Engineer: The target is a bacterial STAS domain-containing protein, and the site is a mostly helical surface with adjoining loops. The binder is a nanobody, numbered sequentially along its chain.

Target sequence: MPTIFCVLGKQGSTMSIDTLALGSEISIRNIQPLYQKLLELLHRVDELILDAGELHKVDTAGAQLLYLFALSCDKRGLKLSWQQAQPAFIAQLTRLGIRIPTLDSDFEKETLNEDNPRS

Starting nanobody: EVQLVESGGGLVQPGGSLTLSCAASGSISSFERLAWYRQAPGKKRELVAGIHRDGRTNYMDSVKGRFTISRDNAKNSVYLQMNSLRAEDTAVYYCAAFSDNFFSTDYWGQGTLVTVSS

Co-folded model of the target and the binder:
Amino acid sequence: MPTIFCVLGKQGSTMSIDTLALGSEISIRNIQPLYQKLLELLHRVDELILDAGELHKVDTAGAQLLYLFALSCDKRGLKLSWQQAQPAFIAQLTRLGIRIPTLDSDFEKETLNEDNPRS
Amino acid sequence: EVQLVESGGGLVQPGGSLTLSCAASGSISSFERLAWYRQAPGKKRELVAGIHRDGRTNYMDSVKGRFTISRDNAKNSVYLQMNSLRAEDTAVYYCAAFSDNFFSTDYWGQGTLVTVSS
């Protein structure tokens, strides 16, 4: 049987982009469905946008899951970005001492702009 | 445990072509993603091309249309065809394999050097 070498690595799907709404709360009580959805997306998409527009409450388990997911995305080349992160969510991450690299630039920018110019 | 070994690197003139190979010591069909990374001196490692278990591919913008990633599950091998090489493609190229669990160990090769120079 001849050895088949695929010479066209462009076959397969186009780049996949998706958006995931995180809801209002991420905690130990609901973390398992989020873990499963994040794992599914890690396998299926090349870019993911996390919509934190309604997210107001996160505990340590939730924050750690998001941190570990962001690290996995970076290692694997999945482009991860955030939209509409609320001040309450950012404050909770700060209190927990958890820094998510893909989110920190927006948080650092908003915190450092307290001297009243709009950015 | 799976070991990854790259080969096919070398010196090539601008505009030339190379094919990189990555041989795995075990089955690659179970990995969710196989990829090529590169690292130039003094720079961060960057994703060059990836191929998923289902055959989807992705490429960094600067190599689209010039580089092609492929896999041969029967040979437990991953390939990177590099055409129209440029000086900025000079780097050590690494093969990587990622499981379908983001807590599990990932596998990396030791790298193969590609130099594009007149």

Analyst: All structures and outcomes here are computed: plausible predictions that no measurement has checked. The starting nanobody has no reliable placement on the target.

Engineer: What does F102L, in the binder's CDR3, do to the interaction?

Analyst: Nothing notable is predicted, so the starting design remains the current lead. Neither the aromatic ring nor the smaller leucine gives a pose clear enough to interpret.

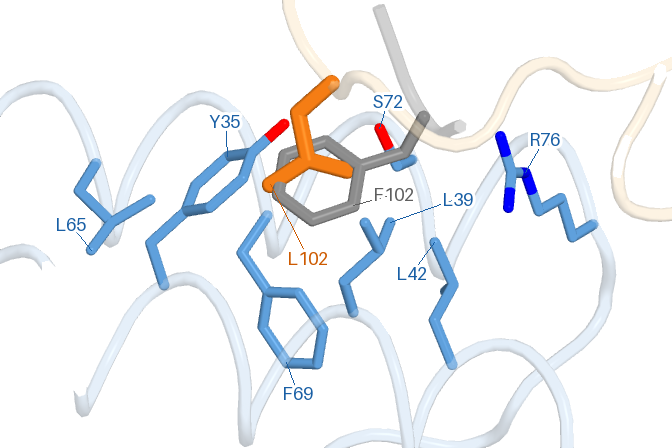
F102L, with the old side chain gray, the new one orange, and target residues including Y35, L39 and F69 blue. These views use one predicted model apiece and draw its polar contacts as dashes; some don't hold up in repeat predictions, and the text doesn't count them.

Engineer: Any binding benefit from D106E, also in CDR3?

Analyst: None; it's a predicted liability. Glutamate keeps the charge and adds a methylene, but with both poses uncertain, the cause is unclear.

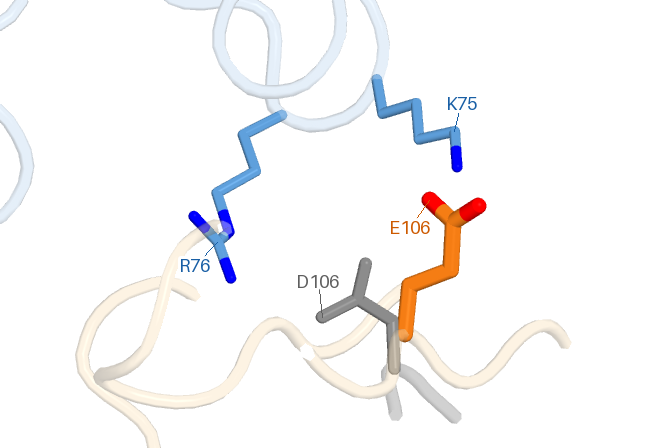
D106E with target K75 and R76.

Engineer: With Y59M in CDR2, would binding suffer?

Analyst: No, it's expected to hold steady. Exchanging tyrosine for flexible methionine leaves the placement unresolved.

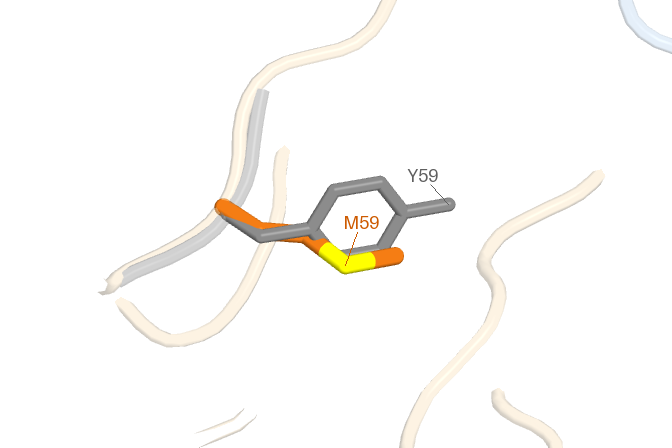
Y59M, with the old binder overlaid on the new pose and no target residue near enough to draw.

Engineer: Up, down or flat: how does R56K/S99A/N101D affect binding?

Analyst: Flat, by prediction. CDR2 keeps a positive charge while CDR3 loses a hydroxyl and gains an acid, and still no definite interface emerges.

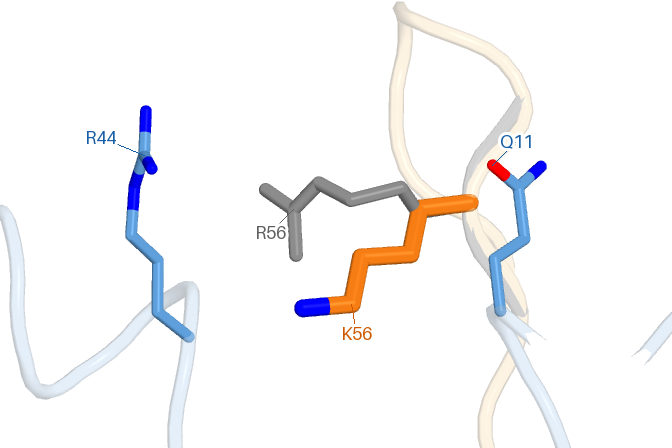
R56K with target Q11 and R44, the old binder overlaid on the new pose.

Engineer: Which direction does binding take with R33T, in CDR1?

Analyst: Upward: predicted binding improves, and this becomes the current lead. A credible pose appears, with binder T33 resting against target R76. The old arginine may have crowded and repelled that residue, which a short, neutral threonine would avoid.

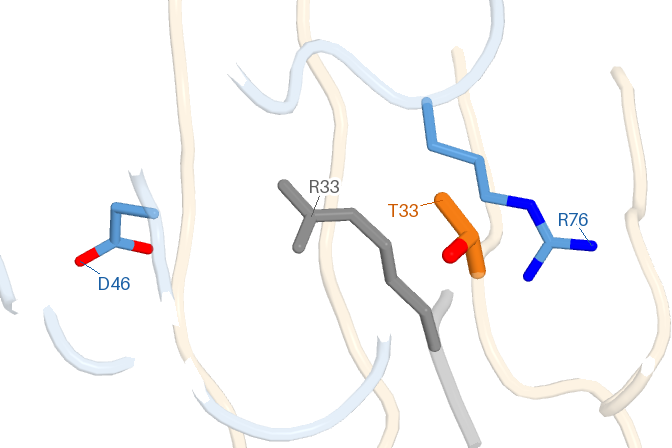
R33T with target D46 and R76.

Engineer: Building on that, what does R56N/N58D/F103Y do to the interaction?

Analyst: It's predicted to loosen it greatly. In the current lead, binder R56 forms a salt bridge with target D46 and hydrogen bonds to the backbone of H43 and V45. Binder N58 bonds to target R76's backbone, and binder F103 lies against target Y35 and L68. The variant has no dependable pose. Losing arginine's charge and reach is a plausible cause, though the mutations aren't separated.

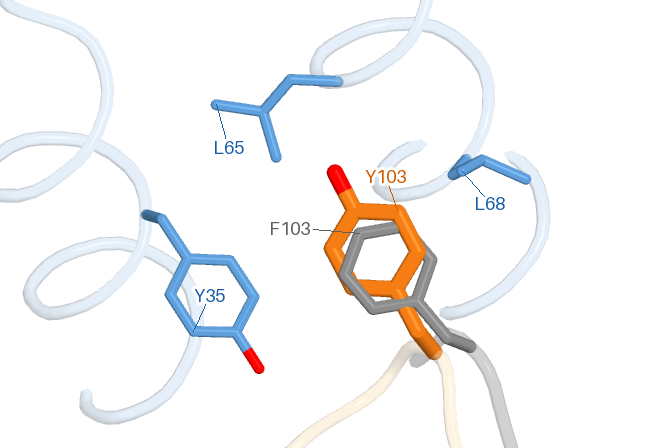
F103Y with target Y35, L65 and L68.

Engineer: Does S29F bring any benefit?

Analyst: No predicted benefit or harm, so it isn't kept. This CDR1 position makes no lasting target contact as serine or phenylalanine.

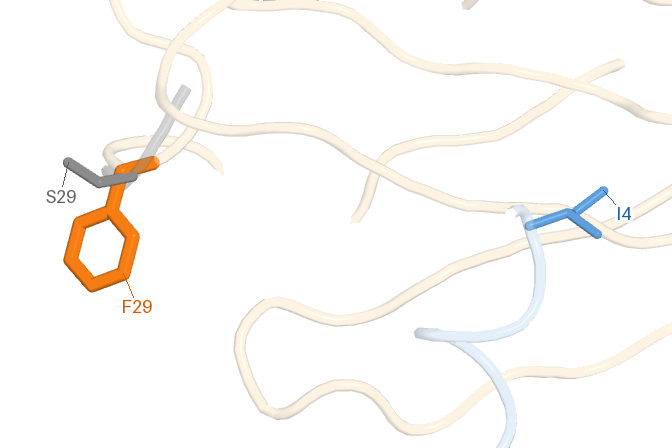
S29F with target I4.

Engineer: Would binding suffer from H52Y/R53K, in CDR2?

Analyst: Yes, modelled binding suffers badly. Binder H52 only grazes target R76, and binder R53 has no consistent partner, yet the pose becomes uncertain. Those sparse contacts don't explain so large a loss.

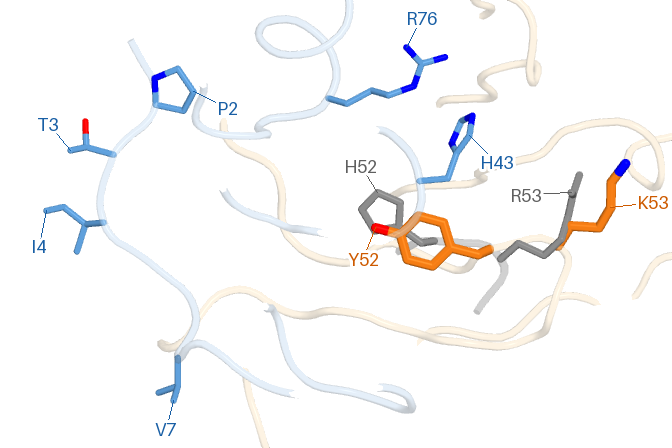
H52Y/R53K with target residues including V7, H43 and R76.

Engineer: Is S99N/F102L up, down or flat?

Analyst: Down, in the prediction, and the pose is no longer trustworthy. Binder S99 bonds through its backbone to target R76, while binder F102 nestles among target Y35, L38, L39, L42, L65, L68, F69 and S72. Leucine may fill that largely hydrophobic pocket less well. F102L alone was neutral, but before any clear pose existed, so either mutation could be responsible here.

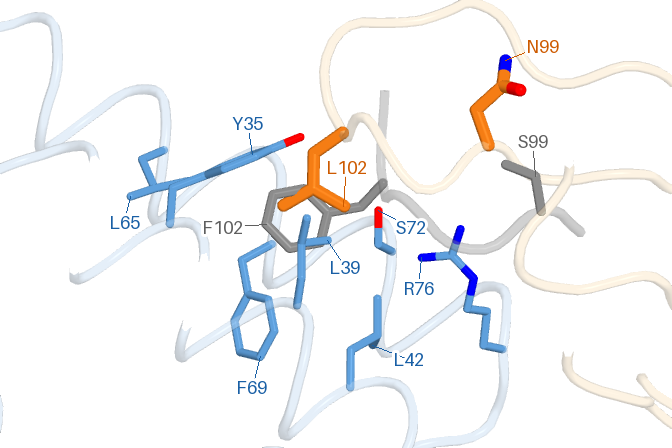
S99N/F102L with target residues including Y35, L42, F69 and R76.

Engineer: Which way does R56G/F98R/F103Y move binding?

Analyst: Steeply downward, as computed, with no clear placement left. Glycine removes binder R56's salt bridge, and tyrosine adds a hydroxyl near target Y35 and L68. Binder F98 lies against target K75 and R76, where arginine could be repelled. Any of these might contribute.

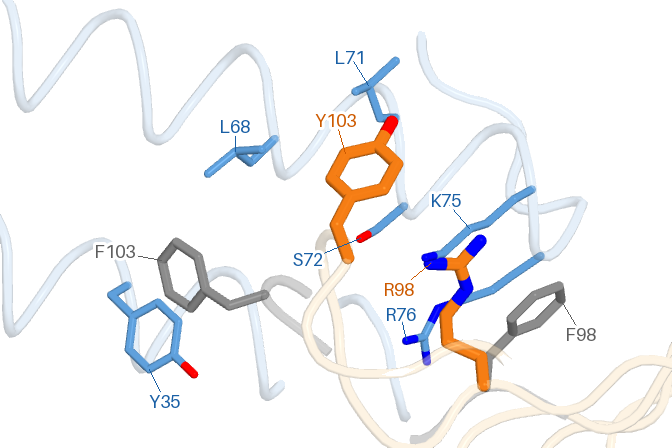
F98R/F103Y overlaid on the earlier pose, with target residues including Y35, L68, K75 and R76.

Engineer: What happens to the interaction with T33W/G55D?

Analyst: It's expected to loosen sharply, and the pose becomes doubtful. Tryptophan may be too bulky where binder T33 meets target R76. Binder G55 merely brushes target V7, but aspartate there could also restrict the CDR2 backbone.

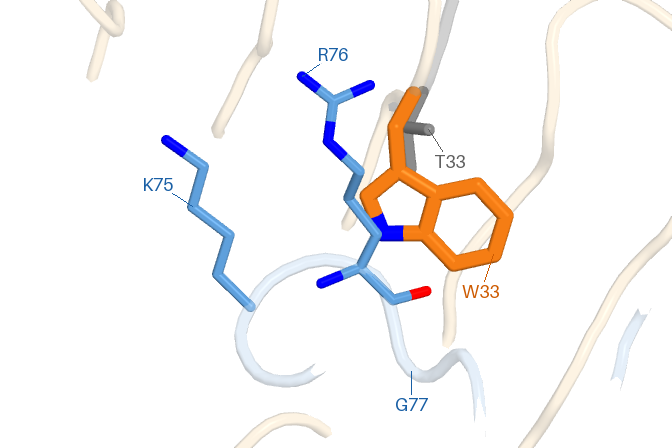
T33W overlaid on the earlier pose, with target K75, R76 and G77.

Engineer: Any gain from T33L/R53K?

Analyst: None; predicted binding weakens and the placement turns unreliable. Binder R53 has no regular contact to lose, so suspicion falls on leucine, larger than threonine and lacking its hydroxyl, beside target R76. This round doesn't isolate it, however.

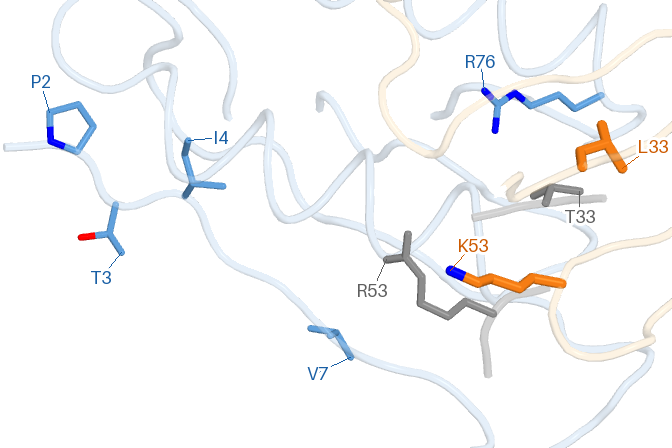
T33L/R53K with target residues including I4, V7 and R76.

Engineer: If R56K were made alone, would binding suffer?

Analyst: Yes, severely, according to the prediction. Binder R56 pairs with target D46, leans on R44 and bonds to the H43 and V45 backbone; with lysine, no convincing pose remains. Charge is preserved, so arginine's broad guanidinium group, which donates several hydrogen bonds, probably matters. The earlier neutral round containing R56K had no established interface to disrupt.

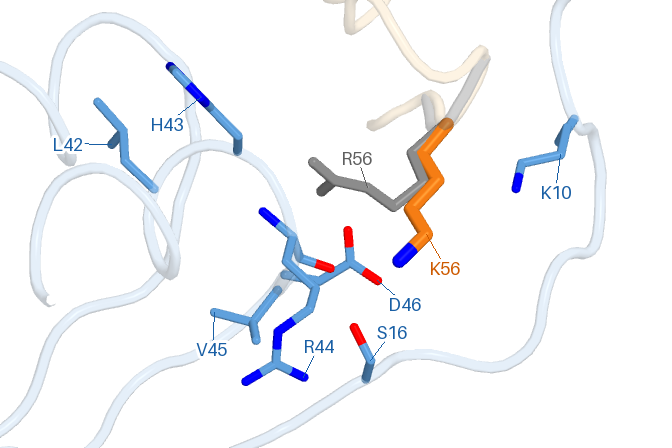
R56K overlaid on the earlier pose, with target residues including H43, R44, V45 and D46.

Engineer: Up, down or flat for G55Q?

Analyst: Flat, as modelled. The faint touch on target V7 disappears, and binder D106 comes to rest against target K75. The current lead still carries only R33T.

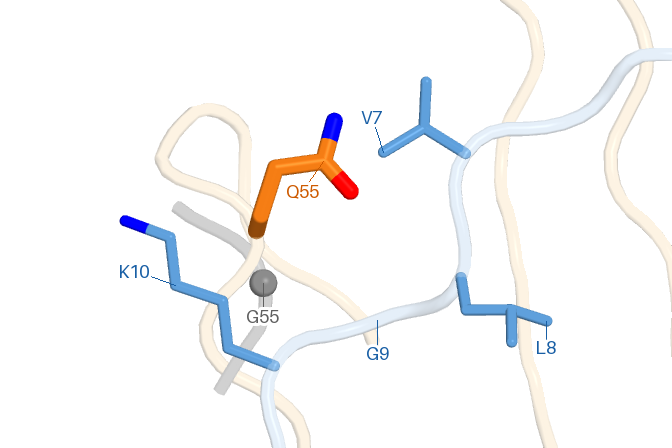
G55Q with target V7, L8, G9 and K10.

Engineer: In which direction does H52R/D100S take binding?

Analyst: Upward: computed binding improves, and both mutations join the current lead. Where binder H52 skimmed target R76, R52 forms a salt bridge with target D46 and hydrogen bonds to the H43 and V45 backbone. Binder S100 retains aspartate's backbone bond to target H43. The pose shifts, with binder R56 bonding to target R44's backbone and binder D106 meeting target K75. The new arginine contacts offer a likely explanation, but D100S may contribute.

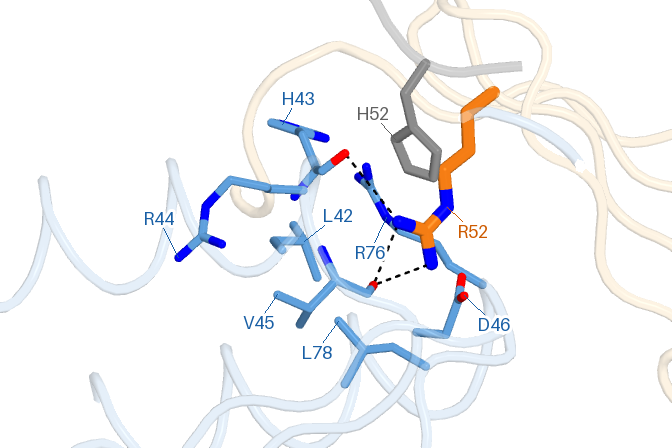
H52R with target residues including H43, V45, D46 and R76.

Engineer: What does N58L/F98D do to that interaction?

Analyst: It loosens it markedly in the prediction, leaving the pose unsettled. Binder N58 now only skims target R76 and G77, whereas binder F98 still sits against target K75 and R76. An acid might seem suited to those basic residues, but their long side chains may prefer a ring to lie against. N58L could share the blame.

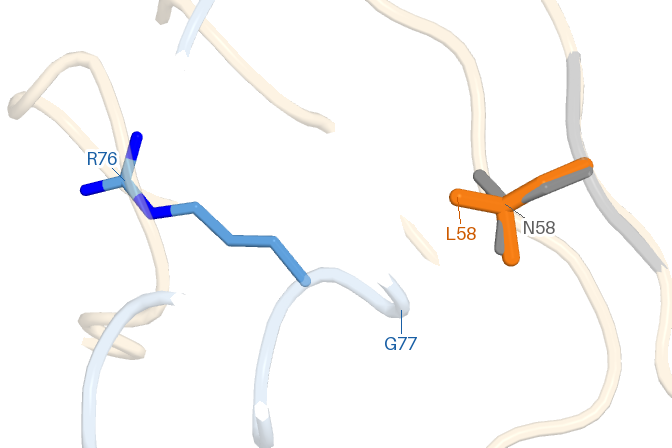
N58L overlaid on the earlier pose, with target R76 and G77.

Engineer: Any binding benefit from T33W/R56H/F102T?

Analyst: None; it's a large predicted liability, without a reliable pose. Tryptophan adds bulk beside target R76, histidine is poorly suited to keep the salt bridge to target D46, and threonine removes the ring from the hydrophobic pocket. Their separate costs are unknown.

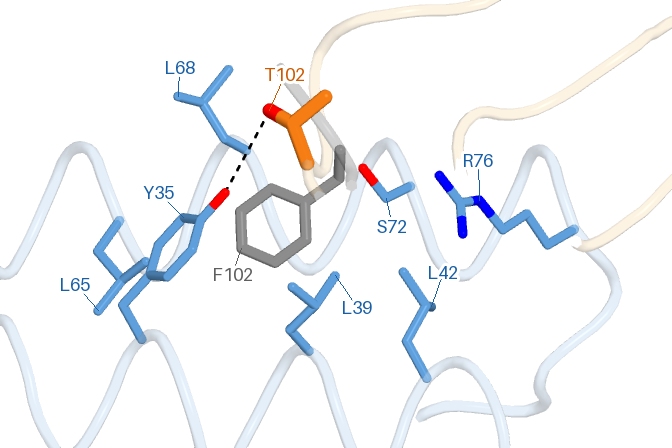
F102T with target residues including Y35, L39, L42 and L65.

Engineer: Would binding suffer with T57Q/S99E/F103P?

Analyst: No, it's predicted to improve greatly, and all three are kept. Binder position 57 has no stable contact before or after. Binder E99 preserves serine's backbone bond to target R76, and its charge may suit that basic neighbourhood. Binder P103 keeps phenylalanine's contact with target L68 but leaves Y35.

Target Y35 now bonds to binder F102's backbone, and binder T33 gains a hydrogen bond to target R76. Meanwhile, binder R52 loses its bond to target H43 and its salt bridge with D46. Proline may stiffen CDR3 in a favorable shape, but no single mutation can be credited.

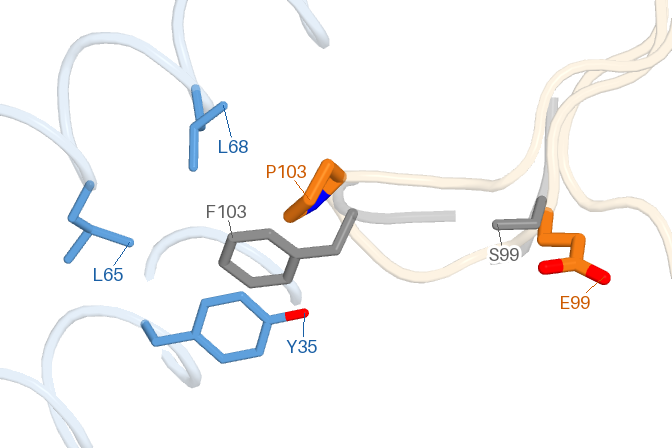
S99E/F103P with target Y35, L65 and L68.

Engineer: Which design is best overall?

Analyst: The one carrying R33T/H52R/T57Q/S99E/D100S/F103P. It's predicted to bind far better than the start, with moderate confidence in its interface.

Final sequence: EVQLVESGGGLVQPGGSLTLSCAASGSISSFETLAWYRQAPGKKRELVAGIRRDGRQNYMDSVKGRFTISRDNAKNSVYLQMNSLRAEDTAVYYCAAFESNFPSTDYWGQGTLVTVSS

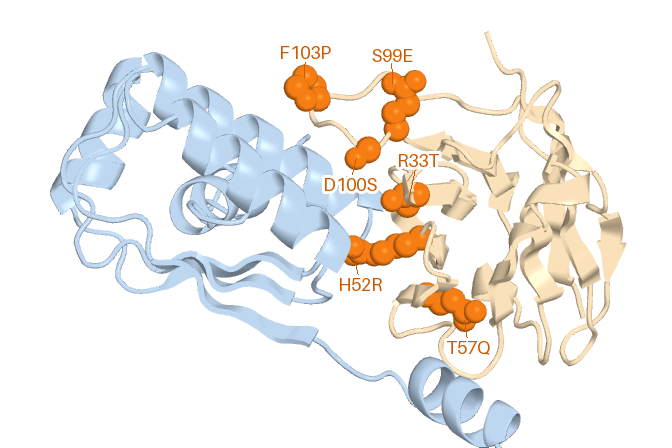
The final complex, with the target pale blue, the binder pale orange, and side chains that differ from the start as orange spheres.

Engineer: So what does this target want from a binder?

Analyst: The predictions favor three areas of contact. The target's hydrophobic pocket around Y35, L39, L65 and F69 takes binder F102, with proline at 103 resting on target L68.

The target stretch from L42 to D46 offers backbone oxygens and an acid, which suit arginines at binder 52 and 56. In the final design, both bond to that backbone and R56 supplies the salt bridge. Nearby, binder E32 and S100 engage target H43.

Target K75 and R76 favor a small, polar threonine at binder 33 and an aromatic ring at 98. The backbones of binder E99 and N101 bond to target R76, while framework Y37 and CDR3 S104 bond to target K75, and binder D106 pairs with its charge.

The predictions argue against replacing binder R56, even with lysine, and D106E is unfavorable in the starting design. They also discourage bulk at 33, charge at 98 and smaller side chains at 102, although most of that evidence comes from combined mutations.